The starting design is a 90-residue helical minibinder that lays its second helix across a largely helical face of the target, an HTH araC/xylS-type domain-containing protein from an unclassified Blautia.

Target sequence, possibly a single domain of the protein: MFWEKYKPDTPPEHVHSRQELSRVLDMLSYIQMHYTEEIHLEQIAASASLSPRSCLRCFKNIIGTSPMQYIIDLRIRKARQLLIQTDLSILEISASYGFQGQSYFIKTFRQKTGTTLLKFRKQL

Starting binder: MSVREEFKELIRRAEELVKEIKEFLREVEEEQKEEVEELLNKAMIALIRFKAKYLGSADEEEIEEFLEERKDELEELERAFERLKRRHRQ

Backbone model:
Amino acid sequence: MFWEKYKPDTPPEHVHSRQELSRVLDMLSYIQMHYTEEIHLEQIAASASLSPRSCLRCFKNIIGTSPMQYIIDLRIRKARQLLIQTDLSILEISASYGFQGQSYFIKTFRQKTGTTLLKFRKQL
Amino acid sequence: MSVREEFKELIRRAEELVKEIKEFLREVEEEQKEEVEELLNKAMIALIRFKAKYLGSADEEEIEEFLEERKDELEELERAFERLKRRHRQ
Repeated sequence: MFWEKYKPDTPPEHVHSRQELSRVLDMLSYIQMHYTEEIHLEQIAASASLSPRSCLRCFKNIIGTSPMQYIIDLRIRKARQLLIQTDLSILEISASYGFQGQSYFIKTFRQKTGTTLLKFRKQL
Repeated sequence: MSVREEFKELIRRAEELVKEIKEFLREVEEEQKEEVEELLNKAMIALIRFKAKYLGSADEEEIEEFLEERKDELEELERAFERLKRRHRQ
């Protein structure tokens, strides 16, 4: 399933410090609270008291993707849920999840799910 | 109980386990710390995995598959902690 690419399924092959693990939990909490808004790497890093470079490294080592890639994937998954549960327009869904425009949302949805928004909604 | 509620309960149990192991770590002798720290790391990794999956899940089938695979993992961690606590008291 296309959504499987976004699972945090990378097992730690080596010992991670408790501090690294705790900081990833802080970053996930920040993302949970803010993913529908405009969000930048610097804010995610600050939530865990890390530099942006350390945030990228730490998050990727434990989660398996960059924080921004994770957020994009999350937004697409939630948008898919809204398409299933509501009759909201594509514009309304795009605005609800922090996409910078309907065109980017449409492109990203196709890229991540393998189908277009129109086809997906028709199959419901 | 819905699968989403069941998943939230799994996360709550994992959070509680992490808190309890952290508290226990403060009580043990230096010689026992490595074993407790290893268990704490495993519990924290499981919690991260659960939270990241819950946050990103789109539908109940995906959640059900994950729960089927990971419920036993948490139970094994909980049992390992109970065994570790019993050995410490001896």

At one end of helix 2, binder E37 and L40 meet target R18. In the middle, binder M44, I45, L47 and I48 cover a hydrophobic patch around target L21 and L25. Farther along, binder A52, L55 and G56 reach the region of target L28, Y70 and R77, and the following loop lies against target R80 and Q81.

All structures and binding outcomes here are computed, with no experiment behind them. Each trial makes one substitution in the baseline, the best binder so far.

## Trial 1: G56E

Binder G56, at the end of helix 2, offers only a backbone hydrogen bond to target R77. With G56E, predicted binding comes out stronger than for the starting design, and the variant becomes the baseline.

The glutamate keeps that bond, hydrogen-bonds to target W3 and Y70, and rests against the tyrosine. Binder K51 and K53 pick up target L25 and W3 respectively, while binder A52 loses target L28 and binder L55 loses target Y70. The gain probably comes from reaching polar groups on two aromatic side chains that glycine leaves unused.

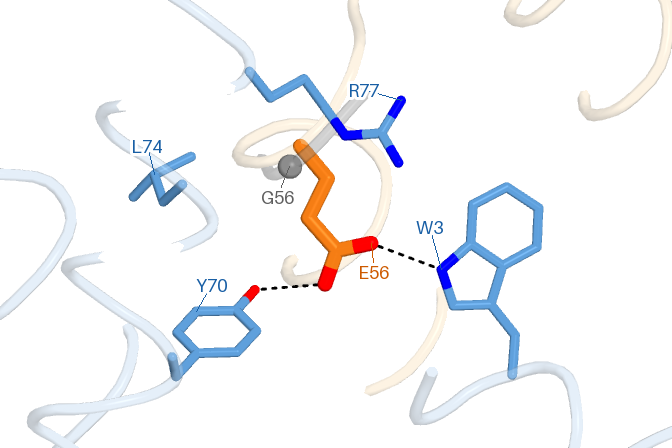
G56E beside target W3, Y70, L74 and R77, with the old residue in gray, the new side chain in orange and the target residues in blue. In every panel, a dashed line is a polar contact in that particular model; the text counts only contacts that most of the models share.

## Trial 2: M44D

Binder M44 lies across target R18, L21 and S22. Set M44D against the baseline, and the predicted advantage in binding goes to the baseline by a wide margin.

The variant cannot be placed reliably on the target. Aspartate could in principle pair with the target's arginine, but putting a short, charged group against a leucine likely costs more than such a pair could repay.

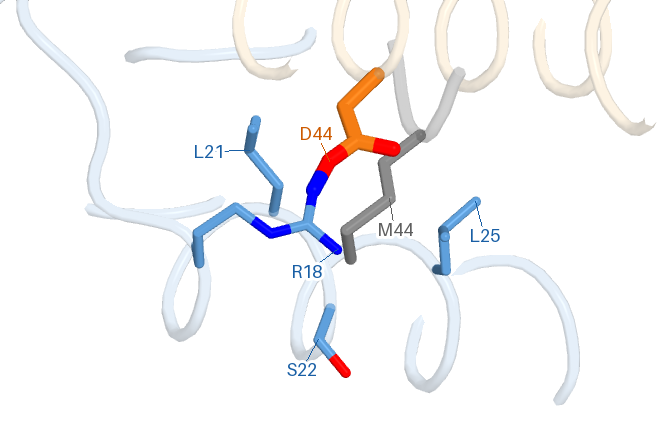
M44D with target R18, L21, S22 and L25.

## Trial 3: K51L

Binder K51 leans on target L25. Built into the baseline, K51L is predicted to loosen binding severely.

No trustworthy arrangement of the complex emerges. Leucine looks a natural partner for another leucine, so the contacts do not explain this. Perhaps the site needs lysine's long, flexible stem, with a charged tip that can stay in water.

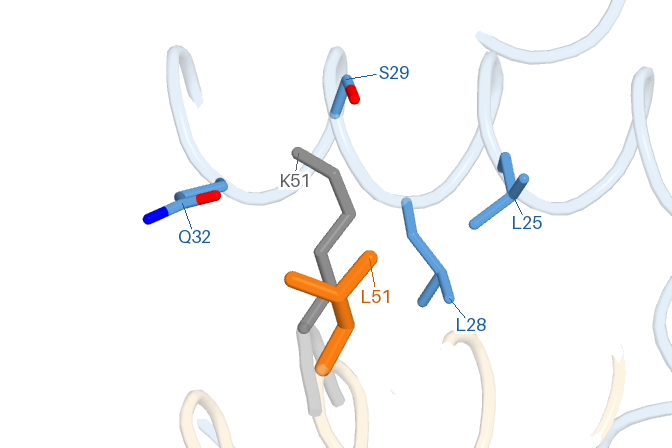
K51L with target L25, L28, S29 and Q32.

## Trial 4: I48L

Binder I48 sits among target L21, V24, L25 and I62. The computed outcome of I48L for engagement of the target is a large loss.

The binder no longer has a well-defined placement. Since the two side chains have the same volume and similar hydrophobicity, I would infer that this patch needs filling with a particular shape, which isoleucine's branch near the backbone provides.

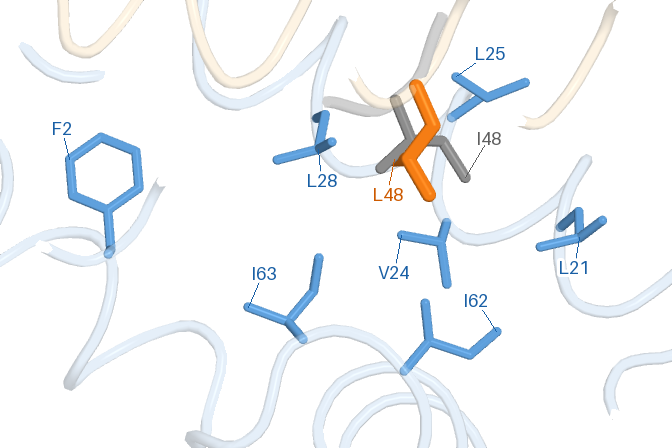
I48L amid target L21, V24, L25, L28, I62 and I63.

## Trial 5: K51T

Threonine now replaces binder K51, the lysine lying against target L25. When K51T is applied, binding is expected to weaken sharply.

The threonine touches target L28 instead. It shares with leucine a shorter, branched side chain and the lack of a charge, so either reach or charge could be what both variants are missing.

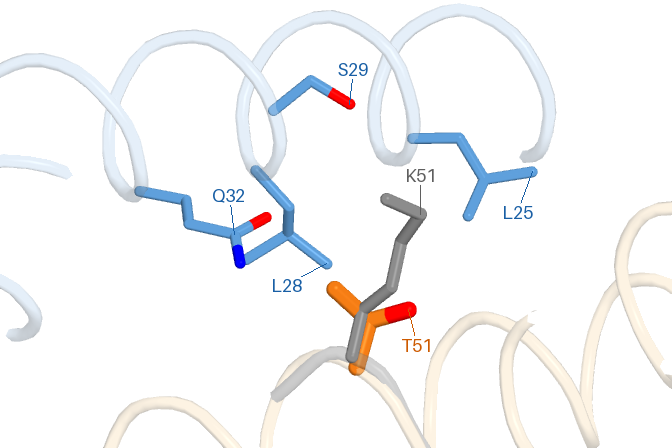
K51T with target L25, L28, S29 and Q32.

## Trial 6: R70M

Binder R70, on helix 3, only grazes target P8. With R70M, modelled binding comes out about equal to the baseline, and the substitution is not kept.

The methionine makes no lasting contact with the target. The arginine's glancing touch apparently contributes little.

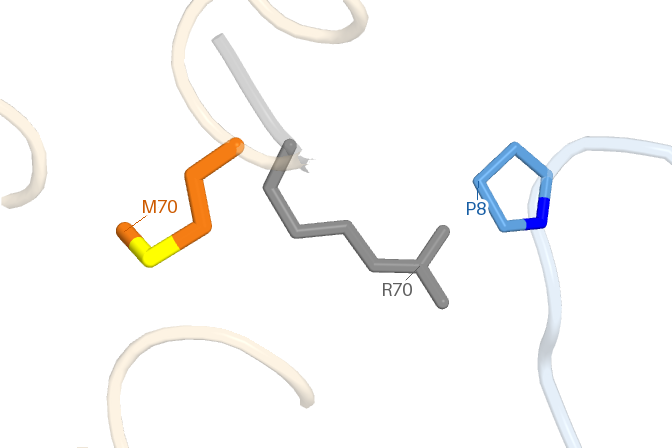
Binder R70M near target P8.

## Trial 7: Y54M

Binder Y54 is on helix 2 but just brushes target Q32 and K78. Y54M against the baseline is a tie in predicted binding, so the tyrosine stays.

The methionine still skims target K78, and neighbouring binder L55 gains contact with target Y35. Even on the main binding helix, a large ring seems dispensable when so little of it meets the target.

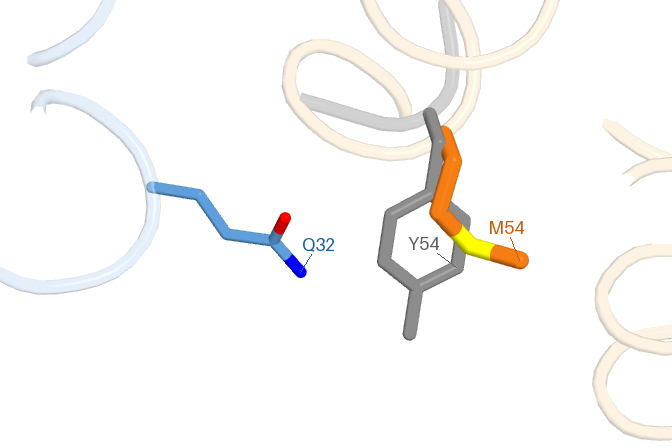
Y54M near target Q32.

## Trial 8: K53M

Binder K53 rests against target W3. Introduced into the baseline, K53M leaves predicted binding about where it is, and is not carried forward.

Methionine keeps the tryptophan contact, while binder L55 adds target Y35 and binder E56 adds target M1, to no evident benefit. A flexible, mostly hydrocarbon chain seems to serve here with or without a charge.

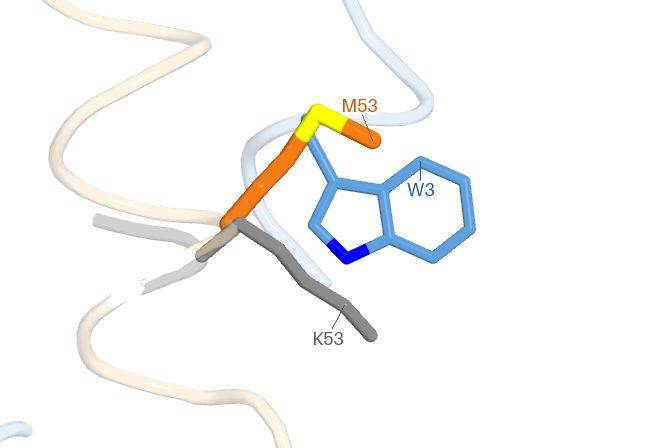
K53M beside target W3.

## Trial 9: L55R

Binder L55 presses against target Q32 and shares a backbone hydrogen bond with target K78. For modelled engagement of the target, the outcome of L55R is a heavy loss.

The complex is too uncertain to read contacts from. Arginine may be too large for the space leucine occupies, and its charge could be a further liability near target R77 and K78.

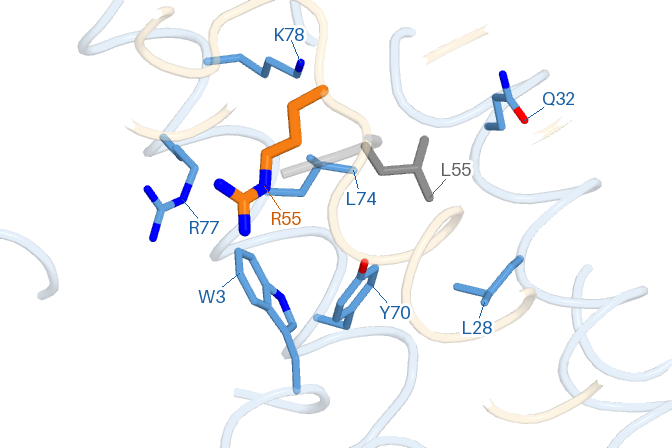
L55R, with the variant laid onto the earlier design's pose, among target Q32, Y70, L74, R77 and K78.

## Trial 10: I48A

This substitution trims binder I48, which contacts target L21, V24, L25 and I62, to a methyl group. When I48A is applied, the hold on the target is predicted to weaken greatly.

As with leucine, no convincing binding mode appears. Alanine presumably leaves a gap in the middle of the interface, and together the two variants suggest that both volume and shape matter.

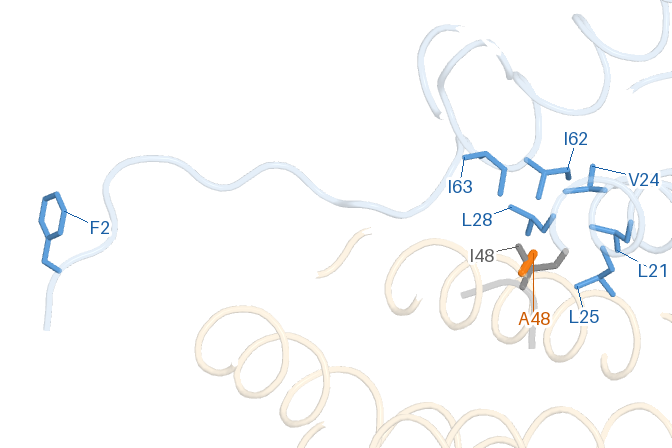
I48A amid target L21, V24, L25, L28, I62 and I63.

## Trial 11: E62K

Binder E62 reaches from helix 3 to form a salt bridge with target R77. With E62K, computed binding comes out weaker than for the baseline.

The lysine finds no stable partner on the target. Binder L55 also loses its backbone bond to target K78, though it regains target Y70. The simplest reading is that reversing the charge removes a useful attraction to this basic stretch.

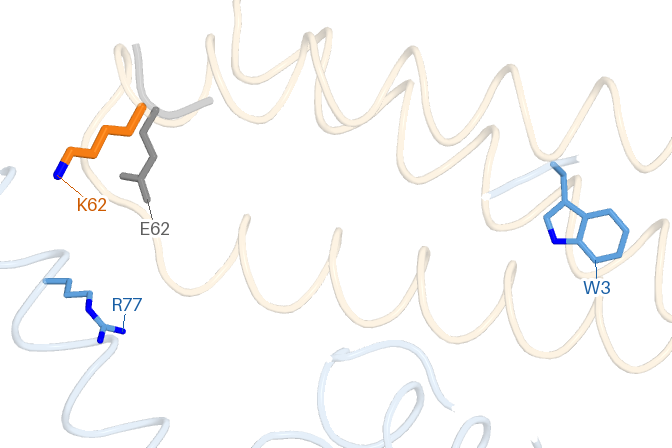
Binder E62K with target W3 and R77.

## Trial 12: E62R

Arginine is next in place of binder E62, the partner of target R77. Between E62R and the baseline, predicted binding favors the baseline.

The arginine also makes no persistent contact. Binder L55 and S57 lose their backbone bonds to target K78, and binder K51 trades target L25 for a hydrogen bond to target S29. Binder M44 and L55 gain target L25 and Y70 respectively. Both basic replacements give up the salt bridge, which makes that the likely common cause.

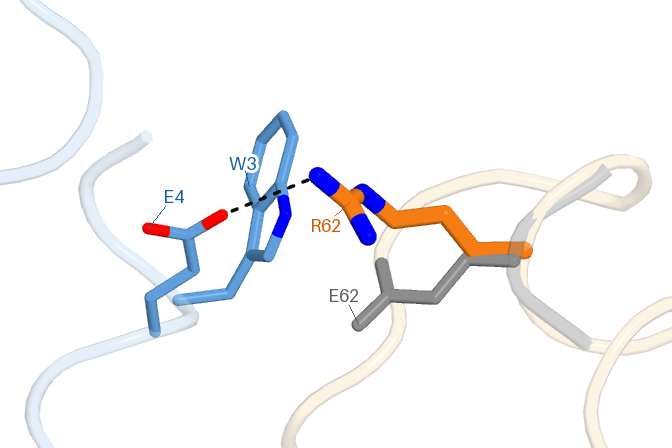
Binder E62R, with the old binder laid onto the new pose, near target W3 and E4.

## Trial 13: E37R

At the other end of the interface, binder E37 forms a salt bridge with target R18. Engineered into the baseline, E37R loosens modelled binding drastically.

The new arginine still lies against target R18, but now two positive charges sit close together. Binder N41 moves from target L21 to R18, and binder K51 gains a hydrogen bond to target S29. Turning attraction into repulsion probably accounts for the loss.

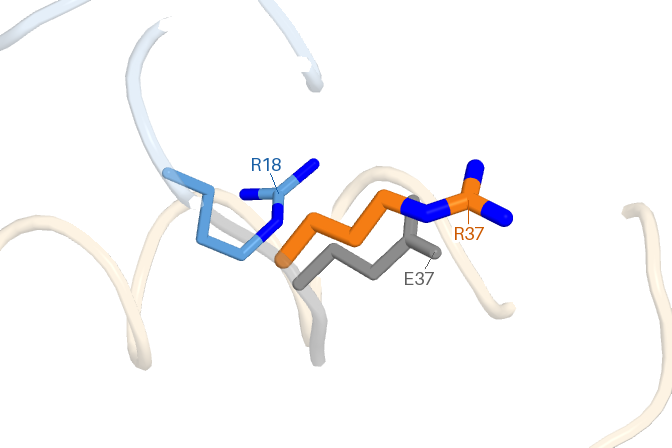
E37R beside target R18.

## Trial 14: L55Y

Tyrosine replaces binder L55, which touches target Q32 and has the backbone bond to target K78. The predicted result of L55Y for engagement of the target is a large loss.

The binder shifts, and the tyrosine is left without a consistent contact. Binder K51 comes off target L25, binder K53 comes off target W3, and binder S57 loses its backbone bond to target K78. Since a neutral ring fares poorly as well as arginine, bulk or shape is a better common explanation than charge.

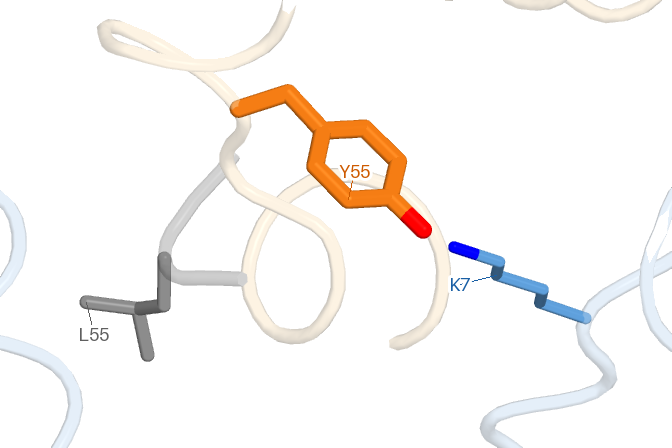
L55Y, with the old binder laid onto the new pose, near target K7.

## Trial 15: R4Q

Binder R4, on helix 1, holds its positive charge close to that of target K78. When R4Q is applied, binding is expected to weaken a great deal.

The glutamine makes only a faint contact with target Q81. Binder L55 and S57 lose their backbone bonds to target K78 and binder K53 leaves target W3, although binder L55 gains target Y70. Relieving a repulsion ought to help, so the arginine's own contacts do not explain the result. It may help position the end of helix 2 and the loop beyond.

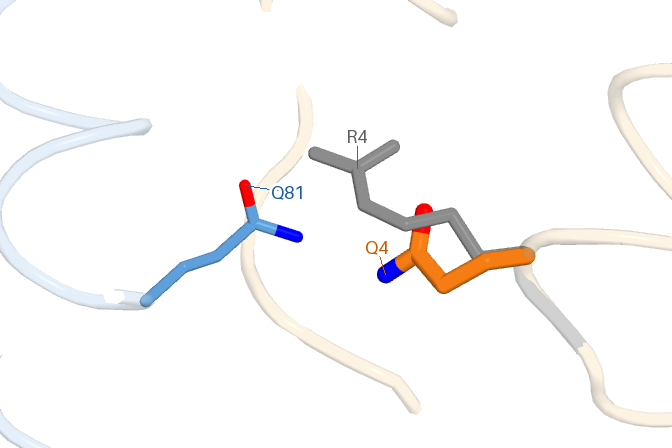
R4Q, with the old binder laid onto the new pose, near target Q81.

## Trial 16: A52L

In the baseline, binder A52 contributes just a backbone hydrogen bond to target Y70. With A52L, predicted binding comes out stronger, and this variant becomes the baseline.

The leucine nestles against target L28, I63 and Y70. The binder shifts, bringing its M44 onto target L25, while its I48 gives up target I62 and its K53 gives up target W3. Leucine probably fills a hydrophobic recess that alanine is too small to occupy, and that seems worth more than the contacts surrendered.

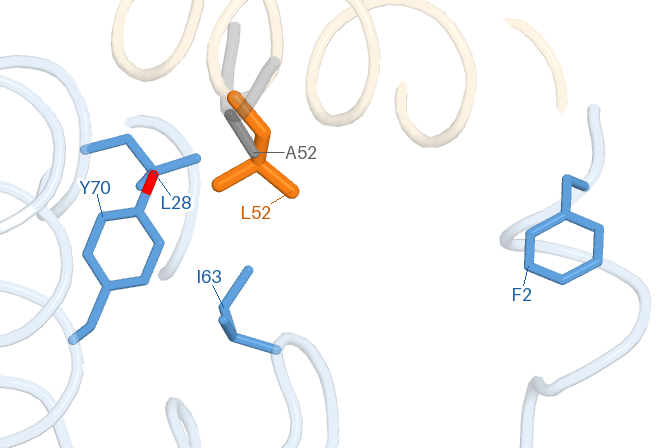
A52L with target F2, L28, I63 and Y70.

## Trial 17: S2T

Binder S2, in the N-terminal loop, has no regular contact with the target. S2T against the new baseline is a draw in computed binding, and serine is retained.

The threonine likewise stays clear of the target. Binder L52 picks up target P8, but a conservative change away from the interface would be expected to matter little.

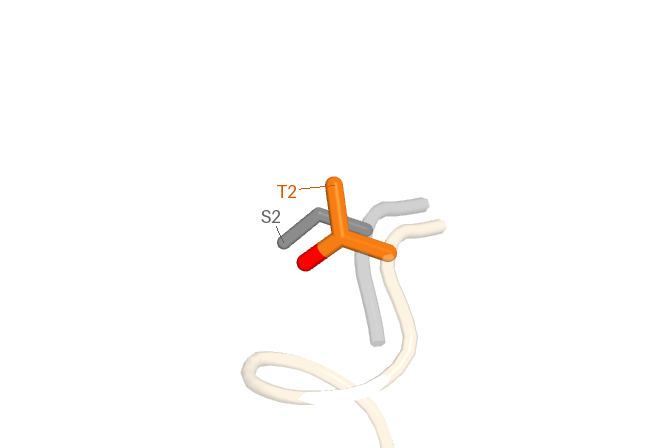
S2T, with no target residue near enough to be drawn.

## The resulting design

The best design carries G56E and A52L. Its interface is modelled with confidence, and its predicted binding is far better than that of the starting design.

Final binder: MSVREEFKELIRRAEELVKEIKEFLREVEEEQKEEVEELLNKAMIALIRFKLKYLESADEEEIEEFLEERKDELEELERAFERLKRRHRQ

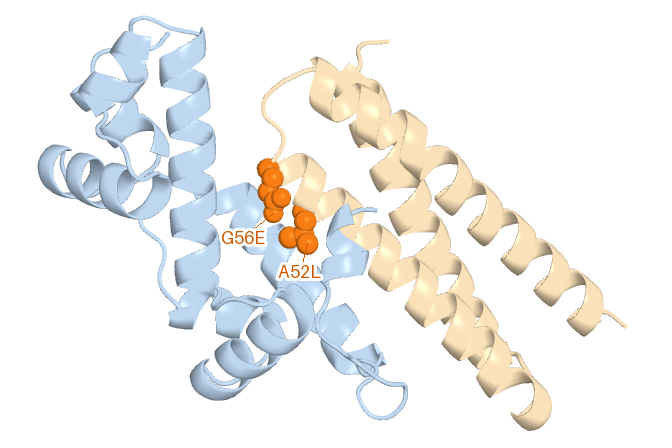
The whole final complex, with the target in pale blue, the binder in pale orange and the changed side chains, E56 and L52, as orange spheres.

## What this target wants

The predictions favor a helix that lays closely fitted hydrophobic side chains along target L21, V24, L25 and L28, continuing toward target I63, Y70 and L74. On the binder, that means methionine at 44, isoleucine at 48 and leucine at both 52 and 55, with a long lysine at 51 alongside. Added bulk helps at 52, but the larger residues tried at 55 are strongly disfavored. So are aspartate at 44, a smaller or differently branched residue at 48, and leucine or threonine at 51.

Around this core, the predictions favor glutamates: binder E37 to pair with target R18, and binder E56 to hydrogen-bond to target Y70. Binder E62 is also preferred over basic residues, though its salt bridge to target R77 is not among the final design's contacts. Charge reversal at binder 37 or 62 is best avoided, and binder R4 is worth keeping despite its apparently awkward charge. Binder positions 2, 53, 54 and 70 each tolerate the one substitution tried, and look like the safest places to vary.